The starting design was a 65-residue minibinder with two helices joined by a loop, modelled against an acetyltransferase from Actinomycetes. Every structure and binding effect described here was predicted by computation, and none was measured.

Target sequence: MSVGPARLRAMTTDSFHLHQVASARDIDAHVRQALLECWVDVTNDGGAAGFPLPPIGTQQAAPALDTIIEGLAPHTSRLLTAWDGSELVGWLHLRRDSSPLTAHWGTVHHVQTHPSMRGRGIGAALTAHAHHVAAHEMGLEQLHLAARAGAGLETFYARLGWREIGRWPGALRLAPGDDRDEILMLLHL

Starting binder sequence: SREERRAFLEARIEELLEKVQEVEKEAIKESGGIDSYDTWSPEQKKADQGYLAEIRKAYRELAAL

A model of the two together, with the target as the first chain:
């Protein structure tokens, strides 16, 4: 069962289109490689994309990505992607927890916009689309995420309606002597 | 028709996202390249929030089809 909403049309030469993937069988080698390269580029540019020790290569990212791909399913796990022509310019992972106690909410992971596409509204577009998919396609009532302090992510998510509900001081070790707060954010859908 | 309404709403969301993109580009240019929402003017934040609210409304209408 593959689910993909109608792709939003390109609006200008700076336009991008949004897509989603809910099954491993819909990810070919080109898309897989694009996801890997985006993740590597974002991580190596200092982005908060989930790997602690840059620089990384595609071989370090591949096992984590393949685990995500293998777990894709329409009701529990989807990738949302943004494309400028044939170039992947951002993606995120939206999932529901496996526990029935927590099945009413989901989590957003690995939100990334390619560094070359800064200031083009891709992050806002991906996040707004994720809210729609979560609420209206997956039936979720809440979304949770954890944001790394120090890069303005909490104000970006607040702009999109998320609220900070707490912090773990120094929870994320990026390097020896470089600990960052982990900021817990909540969105009611 | 339902198909025509869906196409209208999808196009409207694309237009509103373009407006959000335009506000963001202008805000970054006016701050000298700083990519931080905290540096946006009250007018820019108001416009941005208006467009985002319309996007949320359009998505709700799309879901109701």
């Amino acid at each position: 069962m593959s689910v993909g909403p109608a792709r939003l049309r390109a609006m200008t030469t700076d336009s991008f289109h949004l897509h989603q993937v809910a099954s491993a069988r819909d990810i070919d080698a080109h898309v897989r490689q694009a996801l890997l390269e985006c993740w590597v580029d974002v991580t190596n540019d200092g982005g908060a994309a989930g790997f602690p020790l840059p620089p990384i290569g595609t071989q370090q990212a591949a096992p984590a990505l393949d685990t995500i791909i293998e777990g894709l399913a329409p009701h529990t796990s989807r990738l949302l992607t943004a494309w400028d022509g044939s170039e992947l310019v951002g993606w995120l992972h939206l999932r529901r927890d496996s526990s029935p106690l927590t099945a009413h909410w989901g989590t957003v992971h690995h939100v990334q916009t390619h560094p070359s596409m800064r200031g083009r509204g891709i992050g806002a577009a991906l996040t707004a689309h994720a809210h729609h998919v979560a609420a209206h396609e997956m039936g979720l009532e809440q979304l949770h995420l954890a944001a790394r302090a120090g890069a303005g992510l909490e104000t970006f998510y607040a702009r999109l309606g998320w609220r900070e509900i707490g912090r773990w001081p120094g929870a994320l070790r990026l390097a020896p002597g470089d600990d960052r707060d982990e900021i817990l954010m909540l969105l009611h859908l | 028709s339902r198909e025509e309404r869906r196409a209208f709403l999808e196009a409207r969301i694309e237009e509103l996202l373009e407006k959000v993109q335009e506000v963001e580009k202008e805000a970054i240019k006016e701050s000298g390249g700083i990519d931080s929402y905290d540096t946006w003017s009250p007018e820019q934040k108001k416009a941005d929030q208006g467009y985002l609210a319309e996007i949320r409304k359009a998505y709700r209408e799309l879901a109701a089809l």

The binder's first helix lay across several parts of the target. Its Glu14 and Glu18 rested near target Met11, its Leu17 met target Ala125, and its Gln21, Glu24, Lys25 and Ile28 lined the target loop containing Gly119 and Arg120. Five binder residues gathered around target Arg159: Glu24 and Asp48 formed salt bridges with it, Tyr37 and Trp40 leaned against it, and Gln49 hydrogen-bonded to its backbone. Along the second helix, binder Leu52, Tyr59 and Ala63 met target Leu160, His132 and His136, respectively.

Each variant carried one mutation in the binder and was compared with the incumbent, the best design up to that point.

The first variant, p.Trp40Phe, changed a tryptophan in the binder's loop that lay against target Arg159. It scored far below the incumbent. The variant could not be placed on the target with confidence, so the phenylalanine's contacts are unknown. Tryptophan offers a broad, electron-rich face that suits arginine's flat, positively charged tip, and a smaller ring may have covered it less well or given the loop less support.

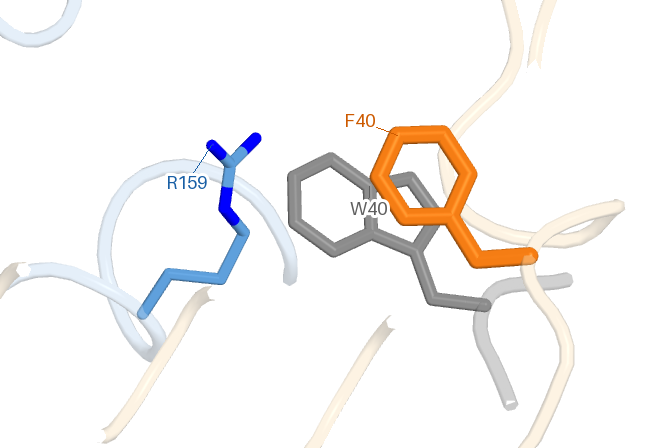
The p.Trp40Phe site beside target Arg159, with the old side chain in gray, the new one in orange and target residues in blue. In every panel, a dashed line is a polar contact in that particular model; the description keeps to bonds found in a majority of the models.

In the first helix, p.Gln21Arg replaced a glutamine that rested on target Arg120 and hydrogen-bonded to its backbone. The modelled interaction got weaker, and no dependable binding arrangement emerged. A long, positively charged side chain next to a target arginine could have caused both crowding and repulsion.

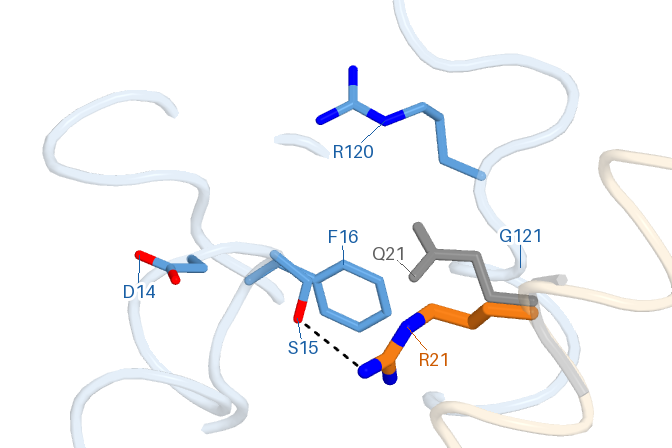
The p.Gln21Arg site with target Asp14, Ser15, Phe16, Arg120 and Gly121.

One residue earlier, p.Val20Ala shortened a valine that only grazed target Ala124 and Arg159. This variant fell far below the incumbent, and its position on the target was uncertain. Such light contacts do not explain so large a loss. The valine may have helped hold the binder's own helices together, or filled space that alanine left empty.

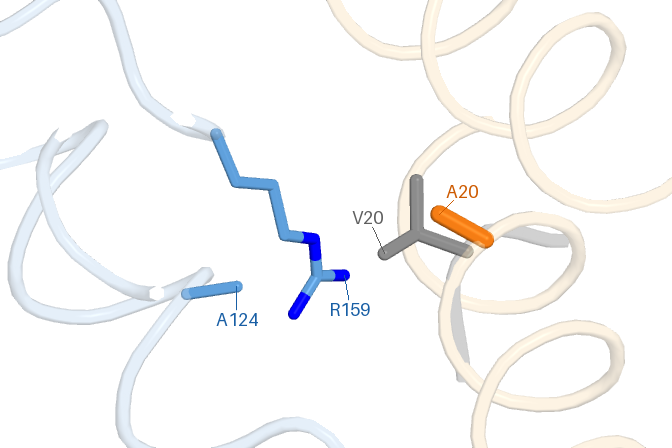
The p.Val20Ala variant laid onto the earlier design's pose, near target Ala124 and Arg159.

On the second helix, p.Tyr59His exchanged a tyrosine that sat against target His132. The modelled interaction became much weaker, leaving no reliable picture of the complex. Histidine is also aromatic, but it is smaller and more polar, and it probably could not cover the target helix as tyrosine had.

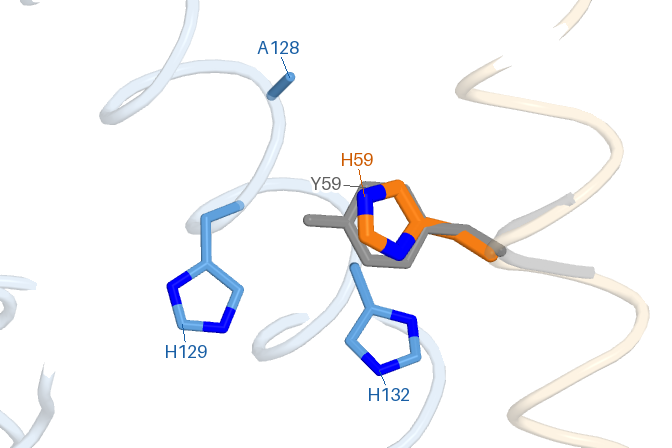
The p.Tyr59His variant superimposed on the earlier design's pose, with target Ala128, His129 and His132.

The mutation p.Lys25His altered a first-helix lysine that ran alongside target Arg120. The variant scored above the starting design and became the incumbent. His25 only brushed target Gly119, so added contact was an unlikely source of the gain. More plausibly, a mostly neutral side chain relieved the repulsion between the lysine and the target's arginine.

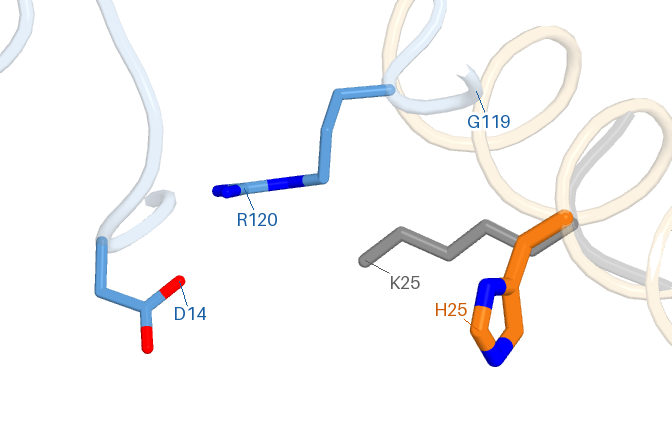
The p.Lys25His site with target Asp14, Gly119 and Arg120.

With His25 in place, p.Glu18Trp replaced a glutamate that now made only glancing contact with target Thr12 and Thr13. The modelled interaction weakened. The binder shifted on the target, and the tryptophan did little more than skim Thr12. The large ring apparently found no pocket to repay its bulk, and Glu18 was kept.

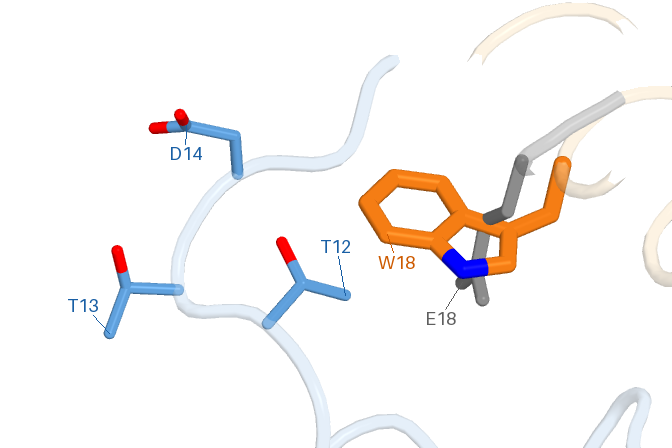
The p.Glu18Trp site with target Thr12, Thr13 and Asp14.

A turn earlier on that helix, p.Glu14Tyr changed a glutamate that was hydrogen-bonded to the backbone of target Thr12 in the incumbent. The modelled interaction got much stronger, and the mutation was carried forward. The binder settled into a different position, with Tyr14 lying against target His17 and Leu18 and hydrogen-bonding to the backbone of Leu18. These residues belong to a strand, and tyrosine seems well suited to it: the ring can cover side chains while the hydroxyl reaches a main-chain partner.

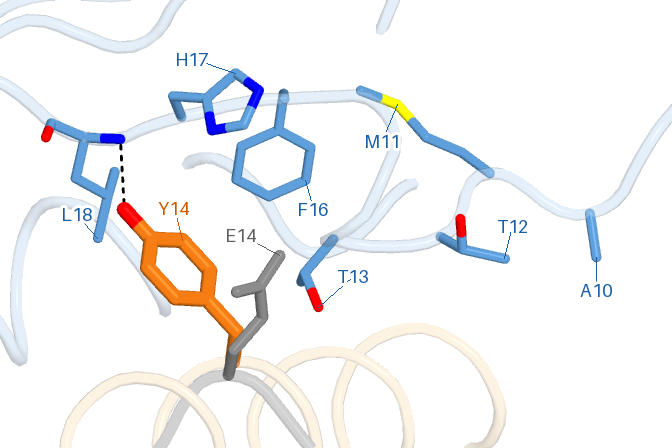
The p.Glu14Tyr site among target Ala10, Met11, Thr12, Thr13, Phe16, His17 and Leu18.

In the binder's loop, p.Tyr37His replaced another of the aromatic residues resting on target Arg159. It scored far below the incumbent, which now held Tyr14 and His25. His37 still touched Arg159, while binder Asp38 lost its contact with target Thr155 and Tyr14 picked up one with target Met11. Touching the arginine was evidently not enough. Histidine's smaller, less electron-rich ring was probably a poorer partner for a positive charge.

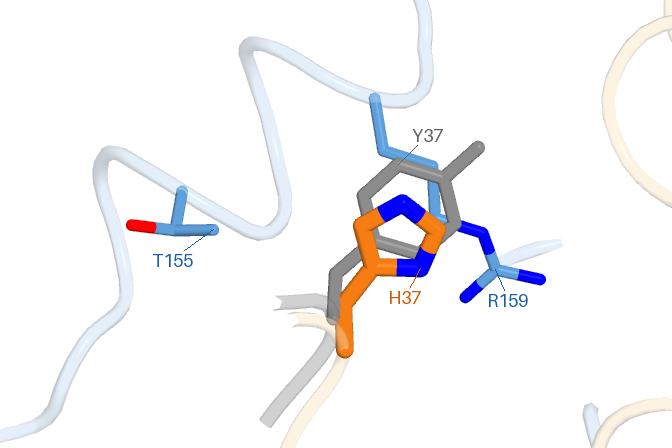
The p.Tyr37His site with target Thr155 and Arg159.

Back at position 14, p.Tyr14Ser removed the ring that met target His17 and Leu18, along with its hydrogen bond to the Leu18 backbone. The modelled interaction was much weaker. Ser14 bonded to the backbone of target Arg9 instead, and binder Asp38 again came away from target Thr155. Glutamate, tyrosine and serine had each found a backbone hydrogen bond from this position, so tyrosine's advantage probably lay in reaching the strand and covering it with a ring.

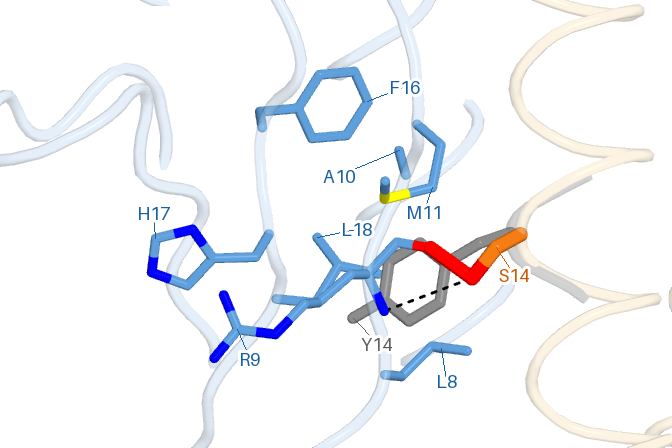
The p.Tyr14Ser site with target Leu8, Arg9, Ala10, Met11, Phe16, His17 and Leu18.

The mutation p.Tyr59His was then tested in the current incumbent, where the tyrosine contacted target His129 as well as His132. This variant scored far below the incumbent and had no trustworthy placement on the target. The same result in two backgrounds supported the idea that this patch needed tyrosine's larger surface.

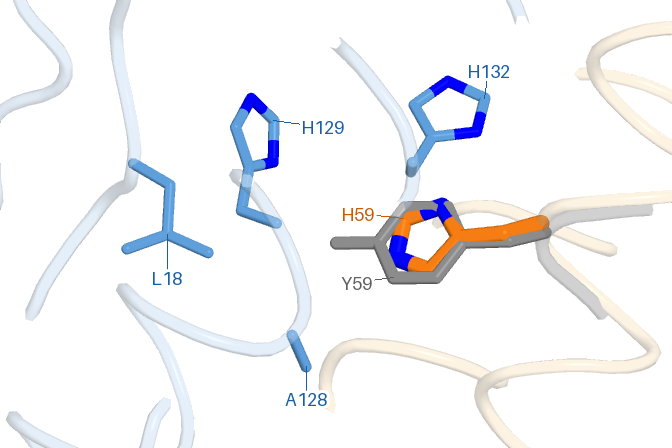
The p.Tyr59His variant overlaid on the earlier design's pose, with target Leu18, Ala128, His129 and His132.

Next, p.Gln21Ala trimmed the glutamine that still rested on target Arg120. The modelled interaction strengthened, and this variant took over as incumbent. Ala21 made only faint contact with target Gly119, Arg120 and Gly121. The binder shifted, and its Tyr37 met target Thr155 as its Asp38 let go of that residue. Together with the earlier arginine result, this suggested that space beside the target loop was tight and that a small side chain let the binder sit more comfortably. Alanine's strong preference for helices may also have helped.

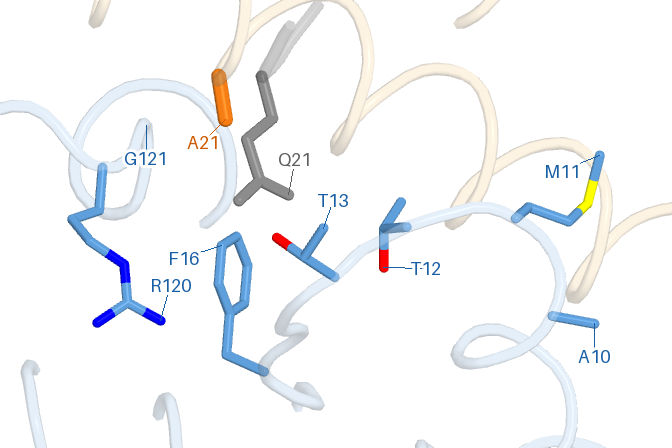
The p.Gln21Ala site with target Ala10, Met11, Thr12, Thr13, Phe16, Arg120 and Gly121.

The variant p.Glu24Asn changed a first-helix glutamate with three roles on the target: it lay against Gly119, hydrogen-bonded to the backbone of Gly121 and formed a salt bridge with Arg159. It scored below the incumbent. Asn24 stayed against Gly119 and bonded to its backbone, but both other links were gone. Elsewhere, binder Asp38 regained target Thr155 and binder Tyr14 no longer lay against target Leu18. A shorter, neutral side chain probably could not replace the charged connection between the target's loop and its Arg159 helix.

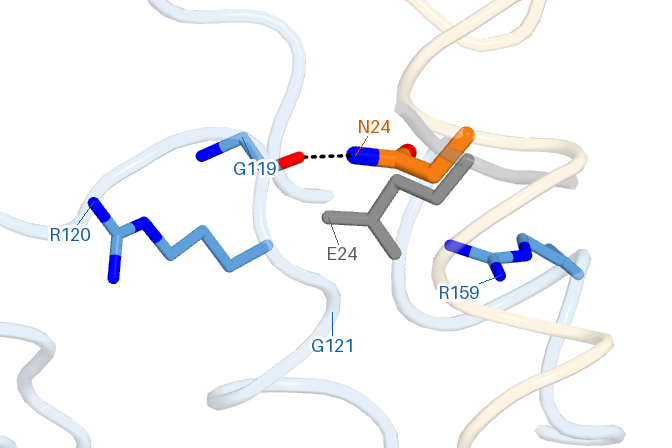
The p.Glu24Asn site with target Gly119, Arg120, Gly121 and Arg159.

With p.Ala21Ser, a hydroxyl was added to the alanine that lightly touched target Gly119, Arg120 and Gly121. The modelled interaction was essentially unchanged, and Ala21 stayed. Ser21 hydrogen-bonded to the backbone of target Arg120, while binder Tyr14 lost its packing against target Leu18. Those changes may have offset each other, or small size may simply have mattered more here than a hydrogen bond.

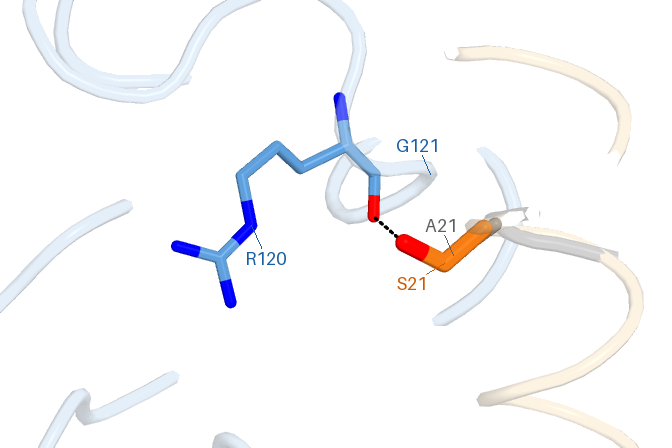
The p.Ala21Ser site with target Arg120 and Gly121.

The mutation p.Glu24Lys reversed the charge of the glutamate that touched target Gly119 and linked Gly121 with Arg159. The variant landed far below the incumbent. Lys24 kept only the contact with Gly119, and two other binder residues lost packing partners: Trp40 left target Arg159, and Tyr14 left target Leu18. Removing the negative charge had been costly, and reversing it cost more, as would be expected if the lysine repelled Arg159 and disturbed the residues around it.

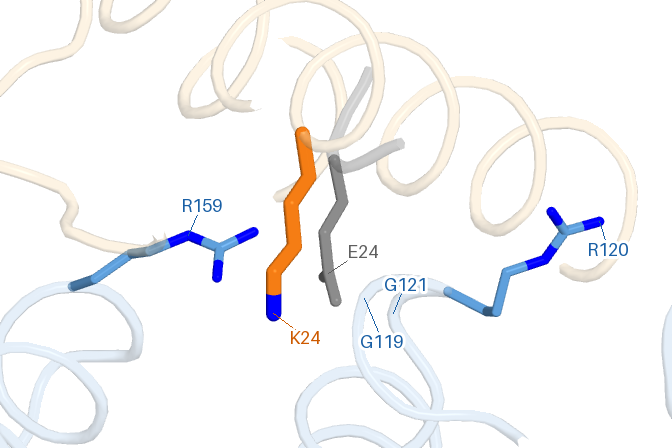
The p.Glu24Lys site with target Gly119, Arg120, Gly121 and Arg159.

In the first helix, p.Glu15Asp shortened a glutamate that had no consistent contact with the target. It scored about level with the incumbent, which was retained. Asp15 found no lasting partner either, so keeping the charge at a position outside the interface probably left little to change.

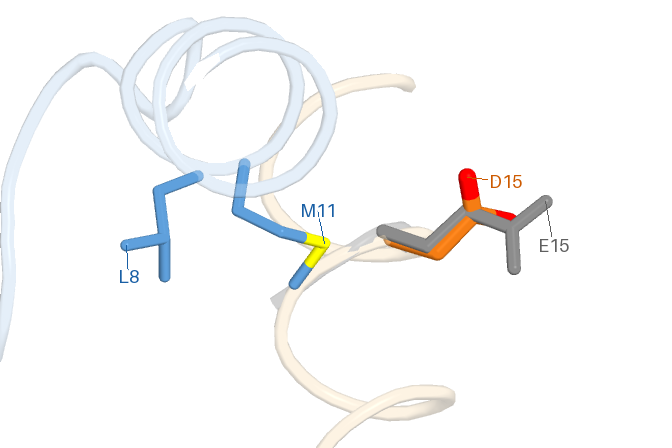
The p.Glu15Asp site with target Leu8 and Met11.

The best design overall carried p.Lys25His, p.Glu14Tyr and p.Gln21Ala. It scored far above the starting design, and its interface was predicted with confidence.

Final binder sequence: SREERRAFLEARIYELLEKVAEVEHEAIKESGGIDSYDTWSPEQKKADQGYLAEIRKAYRELAAL

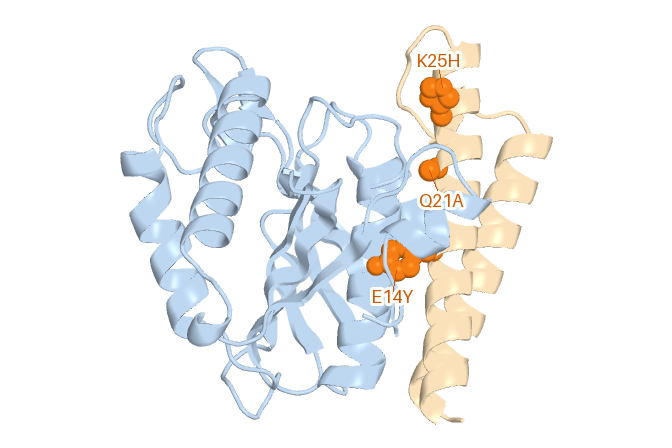
The whole final complex, with the target in pale blue, the binder in pale orange and the side chains that differ from the start as orange spheres.

For this target, the predictions favor a binder that surrounds Arg159 with negative charge and large aromatic rings. Binder Glu24 and Asp48 supplied the salt bridges, with Glu24 also bonding to the backbone of target Gly121. Binder Trp40 and Tyr37 supplied the rings, with Tyr37 also reaching target Thr155. Two more tyrosines carried other parts of the interface: binder Tyr14 against target Leu8, His17 and Leu18, and binder Tyr59 against target Ala128, His129 and His132. Binder Leu17, Asp35, Gln49, Leu52 and Ala63 made further contacts, but like Asp48 they were never varied, so their importance is untested.

Beside the target loop from Gly119 to Gly121, the predictions favor a small residue at binder position 21, either alanine or serine, and histidine over lysine at 25. They also favor keeping valine at 20, despite its slight contact with the target. They count against positive charge at 21, 24 or 25, a neutral asparagine at 24, tryptophan at 18, and shrinking the aromatic side chains at 14, 37, 40 or 59.